Student: The target is a bacterial PhnB-like domain-containing protein: MTIEFEVEGQKFTALNGGPQFKFTESISFVVNCGTQEEVDYFWDKLTADGGQESQCGWLKDKFGLSWQIVPTVLIDMLHDKDSRKSEHVMQAMLQMQKIDIKKLKAAYAGK

The starting nanobody is: EVQLVESGGGLVQAGESLRLSCAASGSILSKFPTGWYRQPPGKQREGVAAIFRDGSTDYAESVKGRFAISKANAKNTVYLQMNSLRPEDTAVYYCKVDIATLEYWGQGTQVTVSS

How does it sit?

Tutor: All structures and binding effects here are computed predictions, plausible perhaps, but unmeasured. Numbering is sequential along each chain, and residues are the binder's unless I say target.

In CDR1, I28, K31 and F32 cover target C56, M93 and L94, while P33 meets target W58. CDR2 gathers around target E25, which forms a salt bridge with R53. In CDR3, I99, A100 and L102 rest against helices at target M90, L74, L78 and H79.

Student: How does binding shift, if at all, with I99V+A100H?

Tutor: It shifts upward in the prediction, making this the baseline, the design we build on. H100 trades alanine's contact with target L74 for packing against target V70 and hydrogen bonds to target Q68 and the C56 backbone. V99 still meets target M90, now joined by I28 and Y104. Either edit could contribute.

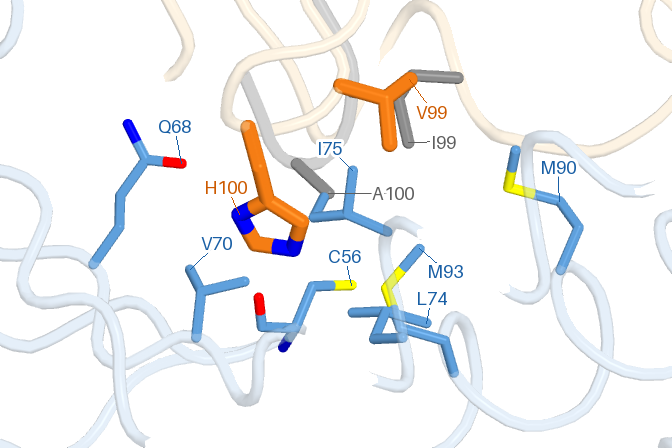
I99V+A100H near target C56, Q68 and M90, with old side chains gray, new ones orange and target residues blue. Dashes in these pictures mark polar contacts in a single prediction; some don't hold up in repeat predictions, and the text doesn't count them.

Student: What does S27R+L102K do to binding?

Tutor: It weakens predicted binding greatly, and no reliable pose emerges. S27 only grazes the target, but L102 lies against target I75, L78 and H79, a largely nonpolar patch that probably suits charged lysine poorly.

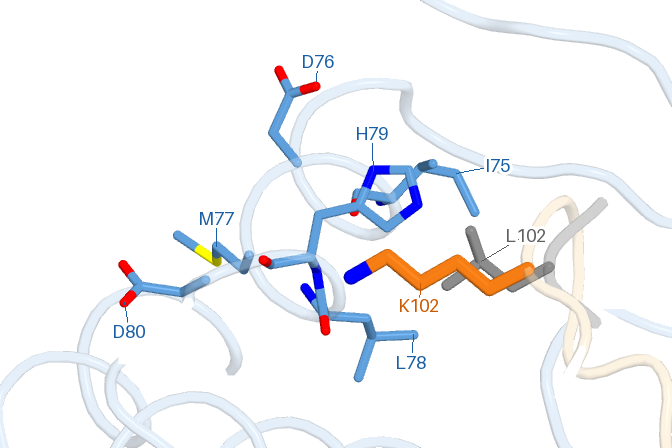
L102K laid onto the baseline pose, beside target I75, L78 and H79.

Student: After S27L+D54G+H100G, how well does it bind?

Tutor: Far less well, the model suggests, and its placement is uncertain. Glycine cannot make H100's side-chain hydrogen bonds, and two new glycines may loosen the loops.

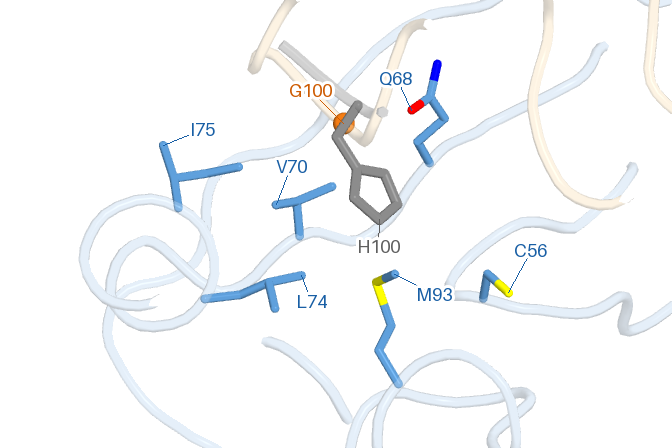
H100G beside target C56, Q68 and V70.

Student: Is I28L+F32W+Y104L likely to gain or lose affinity?

Tutor: It is predicted to lose a great deal. W32 keeps phenylalanine's partners, but L28 loses target L94 and L104 loses target M90. Thinner coverage of that helix may be responsible, though CDR2 also sheds contacts.

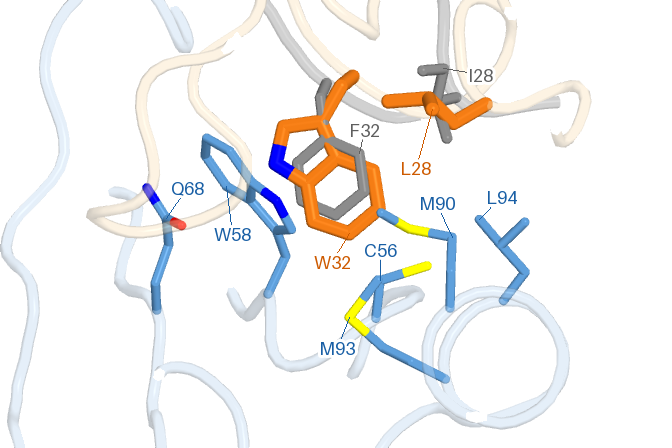
I28L+F32W near target C56, M90, M93 and L94.

Student: Where does P33N+D54G+T101S stand against the baseline?

Tutor: About level in predicted binding, so the baseline stays. N33 swaps packing against target W58 for a hydrogen bond to the target E25 backbone. G54 and S101 make little contact, and R53's salt bridge goes. Removing D54's negative charge beside target E25 may offset those losses.

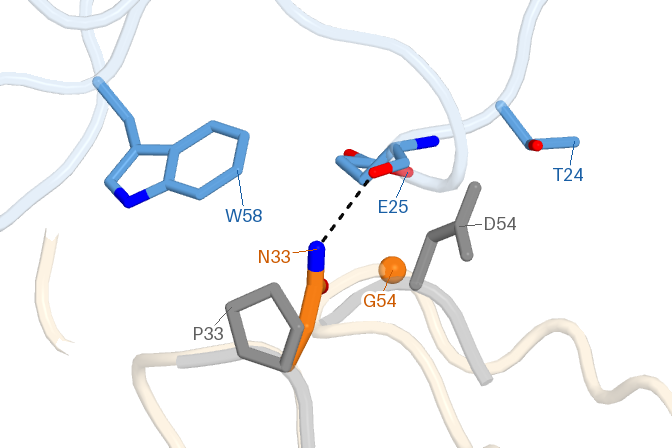
P33N+D54G beside target E25 and W58.

Student: Would F52Y+D54E+Y104S help or hurt?

Tutor: Hurt, according to the prediction. Y52 keeps the same partners, and E54 still puts an acid beside target E25. Little S104 no longer reaches target M90, a plausible cause.

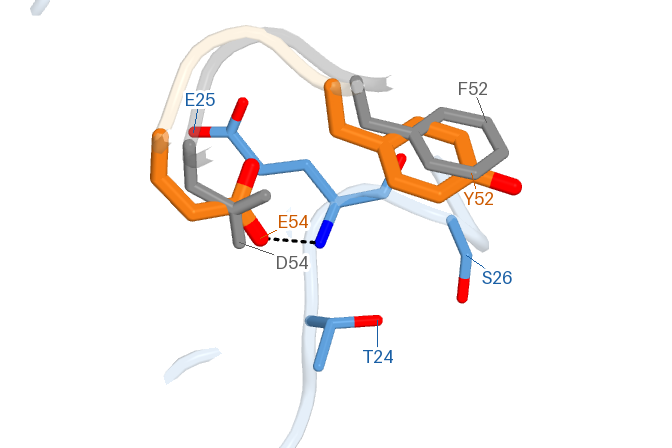
F52Y+D54E beside target E25 and S26.

Student: How does binding shift with V99I+T101I?

Tutor: Downward, as modelled. I101 adds contact with target I75, but I28 and Y104 lose target M90. The bulkier I99 may hinder their access to that methionine.

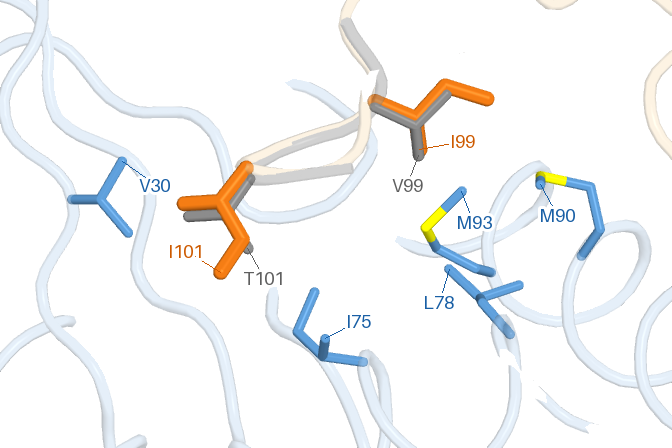
V99I+T101I near target V30, I75 and M90.

Student: What does F32M+R53H+S56T do?

Tutor: It strengthens predicted binding and becomes the baseline. H53 gives up arginine's salt bridge but gains a backbone hydrogen bond to target E25 and packing against target Q55. D54 now pairs with target K60, and K31 leans on target L94. These gains may outweigh M32 losing target M93 and T56 losing target T24.

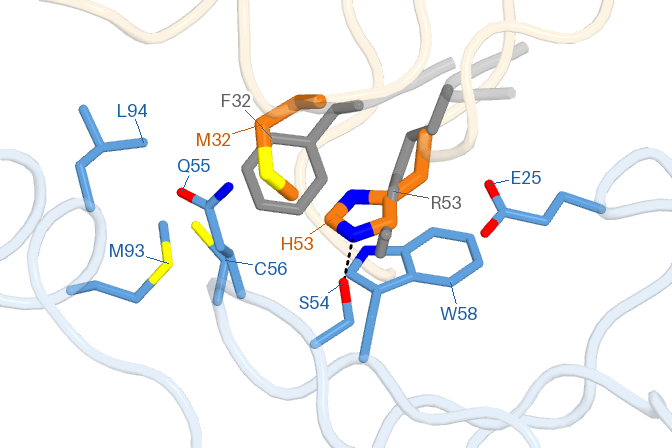
F32M+R53H near target E25, Q55, C56 and W58.

Student: How well does it bind after D54E+Y104E?

Tutor: Much less well, by prediction. E54 preserves the salt bridge to target K60, whereas E104 leaves target M90. A carboxylate is probably a poor substitute for an aromatic ring against methionine.

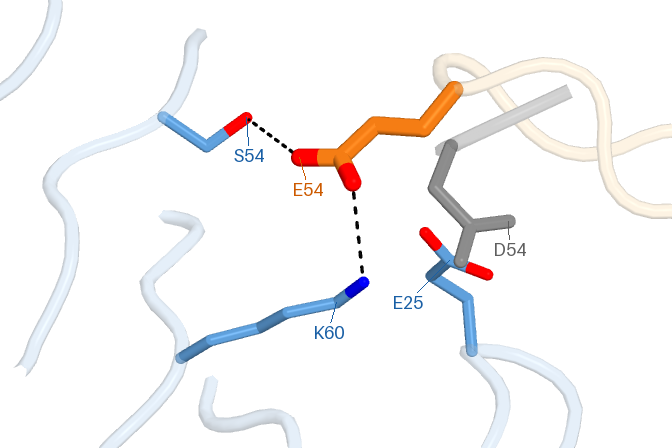
D54E beside target E25, S54 and K60.

Student: Should S27T+H53N gain or lose affinity?

Tutor: Likely neither; computed affinity holds, and the baseline stays. T27 remains peripheral. N53 loses histidine's side-chain contacts but keeps the backbone hydrogen bond to target E25. That bond may matter more than the ring, or new contacts elsewhere may compensate.

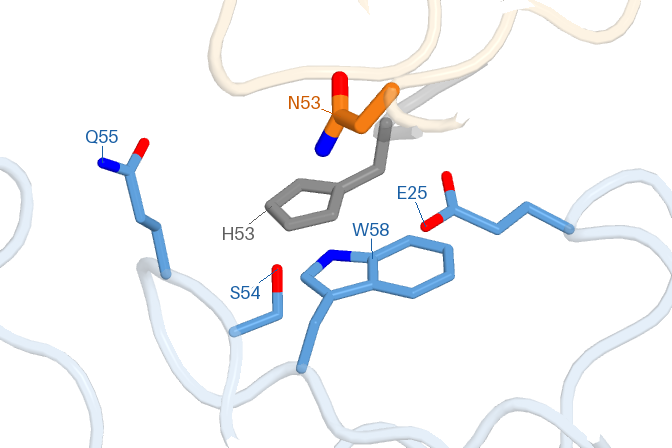
H53N beside target E25, Q55 and W58.

Student: Where does P33N+T101V+Y104H stand?

Tutor: Far behind the baseline in predicted binding. N33 retains target W58 and V101 adds target T13, but H104 loses target M90. A smaller, more polar ring may not replace tyrosine, although this round cannot isolate that.

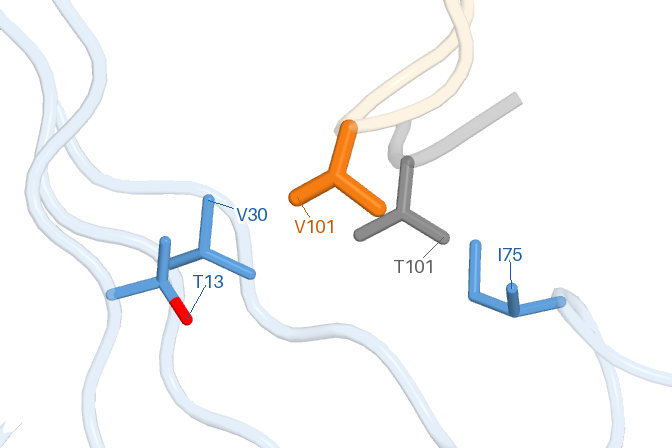
T101V near target T13, V30 and I75.

Student: Would K31F+H100V help or hurt?

Tutor: It is expected to hurt badly, and the pose shifts. F31 loses lysine's hydrogen bonds to target Q55 and L94, and V100 loses histidine's to target C56 and Q68. Both still pack, but nonpolar contact apparently cannot replace those directional bonds.

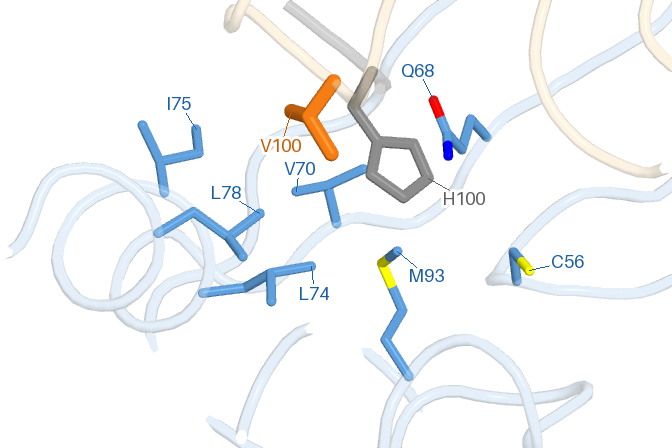
H100V among target C56, Q68, V70 and I75.

Student: Which way does G26S+V99I shift binding?

Tutor: Sharply downward in the model. S26, like glycine, only brushes target Q91. I99 adds target M93, yet Y104 again loses target M90. Replacing glycine might also strain CDR1, which contacts would not reveal.

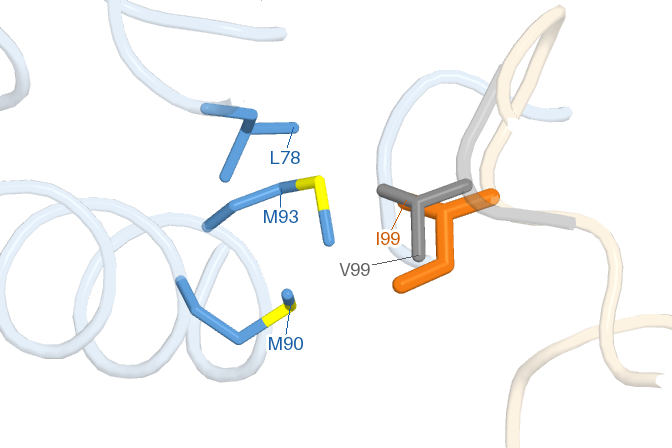
V99I near target L78, M90 and M93.

Student: What does G26T+V99Y do to binding?

Tutor: It greatly weakens modelled binding. Y99 leaves target M90 for broad contact, including target L74, I75 and L78, plus a hydrogen bond to the target C56 backbone. Meanwhile K31 loses target C56 and F52 loses target S26. The contacts don't readily explain so large a drop.

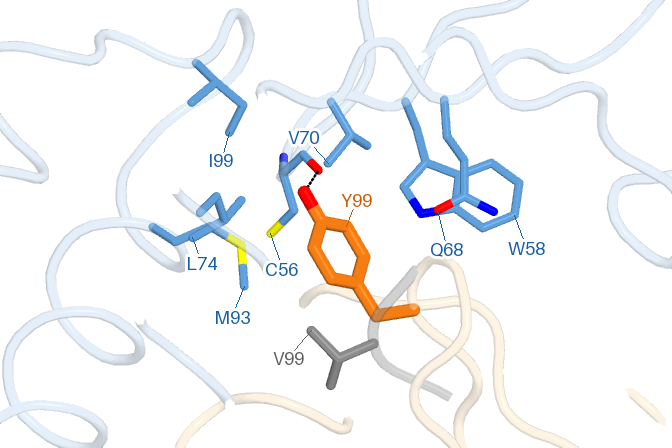
V99Y near target C56, L74 and M93.

Student: After D58P+L102I, how well does it bind?

Tutor: Probably better, the prediction says, and this becomes the baseline. I102 keeps leucine's partners, target I75, L78 and H79, while position 58 has no lasting contact before or after. H53 actually loses target S54 and W58. Proline might stiffen the backbone, or isoleucine fit more snugly, but the contacts leave the gain unexplained.

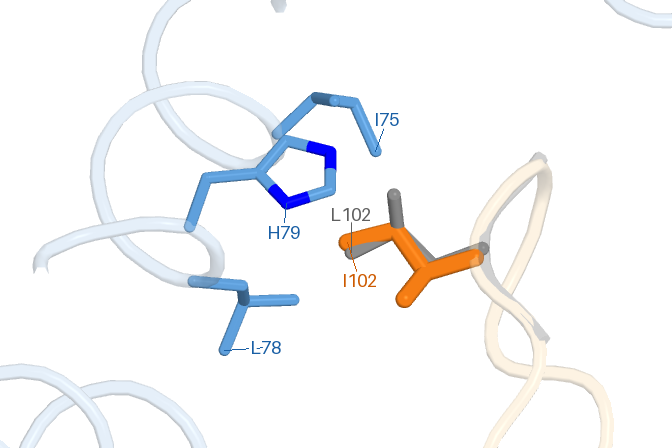
L102I beside target I75, L78 and H79.

Student: Is S27F+I28T+M32L likely to gain or lose affinity?

Tutor: A large loss is predicted. F27 reaches target M90, but T28 lets go of it, and L32 loses target C56. The H53 and D54 backbones also lose hydrogen bonds to target E25, suggesting that CDR1 changes can unsettle CDR2.

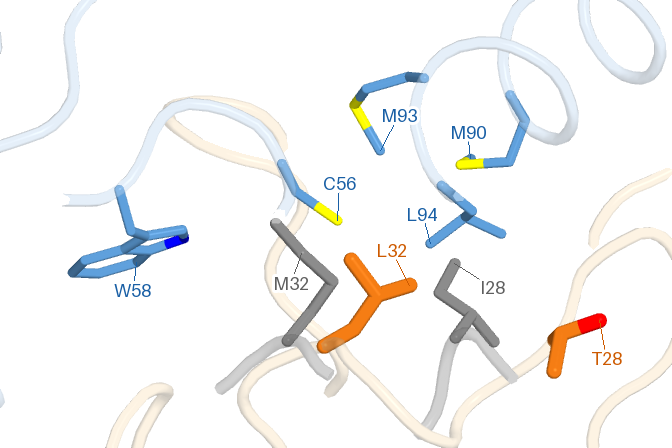
I28T+M32L near target C56, M90 and L94.

Student: Where does K31F+H100V stand against this newer baseline?

Tutor: Behind it in computed binding. The hydrogen bonds to target L94, C56 and Q68 disappear again, and V100's added packing against target V30 and I75 seems insufficient to compensate.

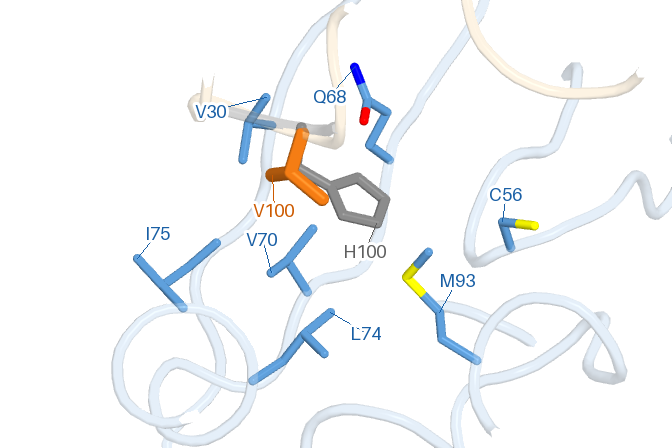
H100V near target V30, Q68, V70 and I75.

Student: Would H53R+I102L help or hurt?

Tutor: Hurt, as modelled. R53 regains its salt bridge to target E25 and contacts with target S54 and W58, but leaves target Q55. L102 touches the same patch as isoleucine. Either reversal could be responsible; an added salt bridge guarantees nothing.

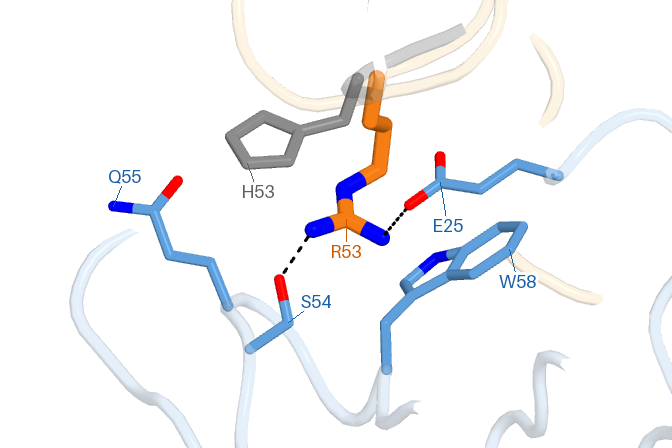
H53R beside target E25, S54, Q55 and W58.

Student: Which design comes out best?

Tutor: The one carrying F32M+R53H+S56T+D58P+I99V+A100H+L102I, predicted to bind far better than the start, with a confidently modelled interface: EVQLVESGGGLVQAGESLRLSCAASGSILSKMPTGWYRQPPGKQREGVAAIFHDGTTPYAESVKGRFAISKANAKNTVYLQMNSLRPEDTAVYYCKVDVHTIEYWGQGTQVTVSS

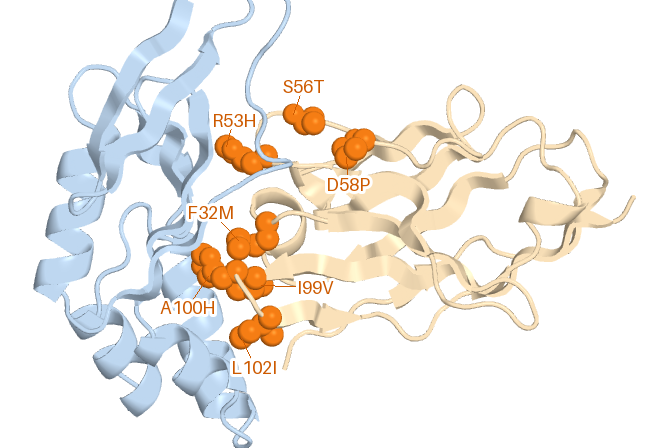
The whole final complex, target pale blue and binder pale orange, with side chains that differ from the start as orange spheres.

Student: What does this target want from a binder?

Tutor: The edits come in groups, so individual preferences are inferences. The predictions favor hydrogen bonding from H100 to target Q68 and the C56 backbone, and from K31 to the target L94 backbone. Around target M90 they favor nonpolar I28, compact V99 and aromatic Y104. Flexible M32 suits target C56 and L94, and branched, nonpolar I102 suits target I75, L78 and H79. CDR2 holds target E25 through backbone hydrogen bonds, with histidine or asparagine acceptable at 53.

The predictions disfavor designs that add charge at 102, replace Y104, enlarge G26 or V99, or strip the hydrogen-bonding side chains from 31 and 100, even when they gain packing elsewhere.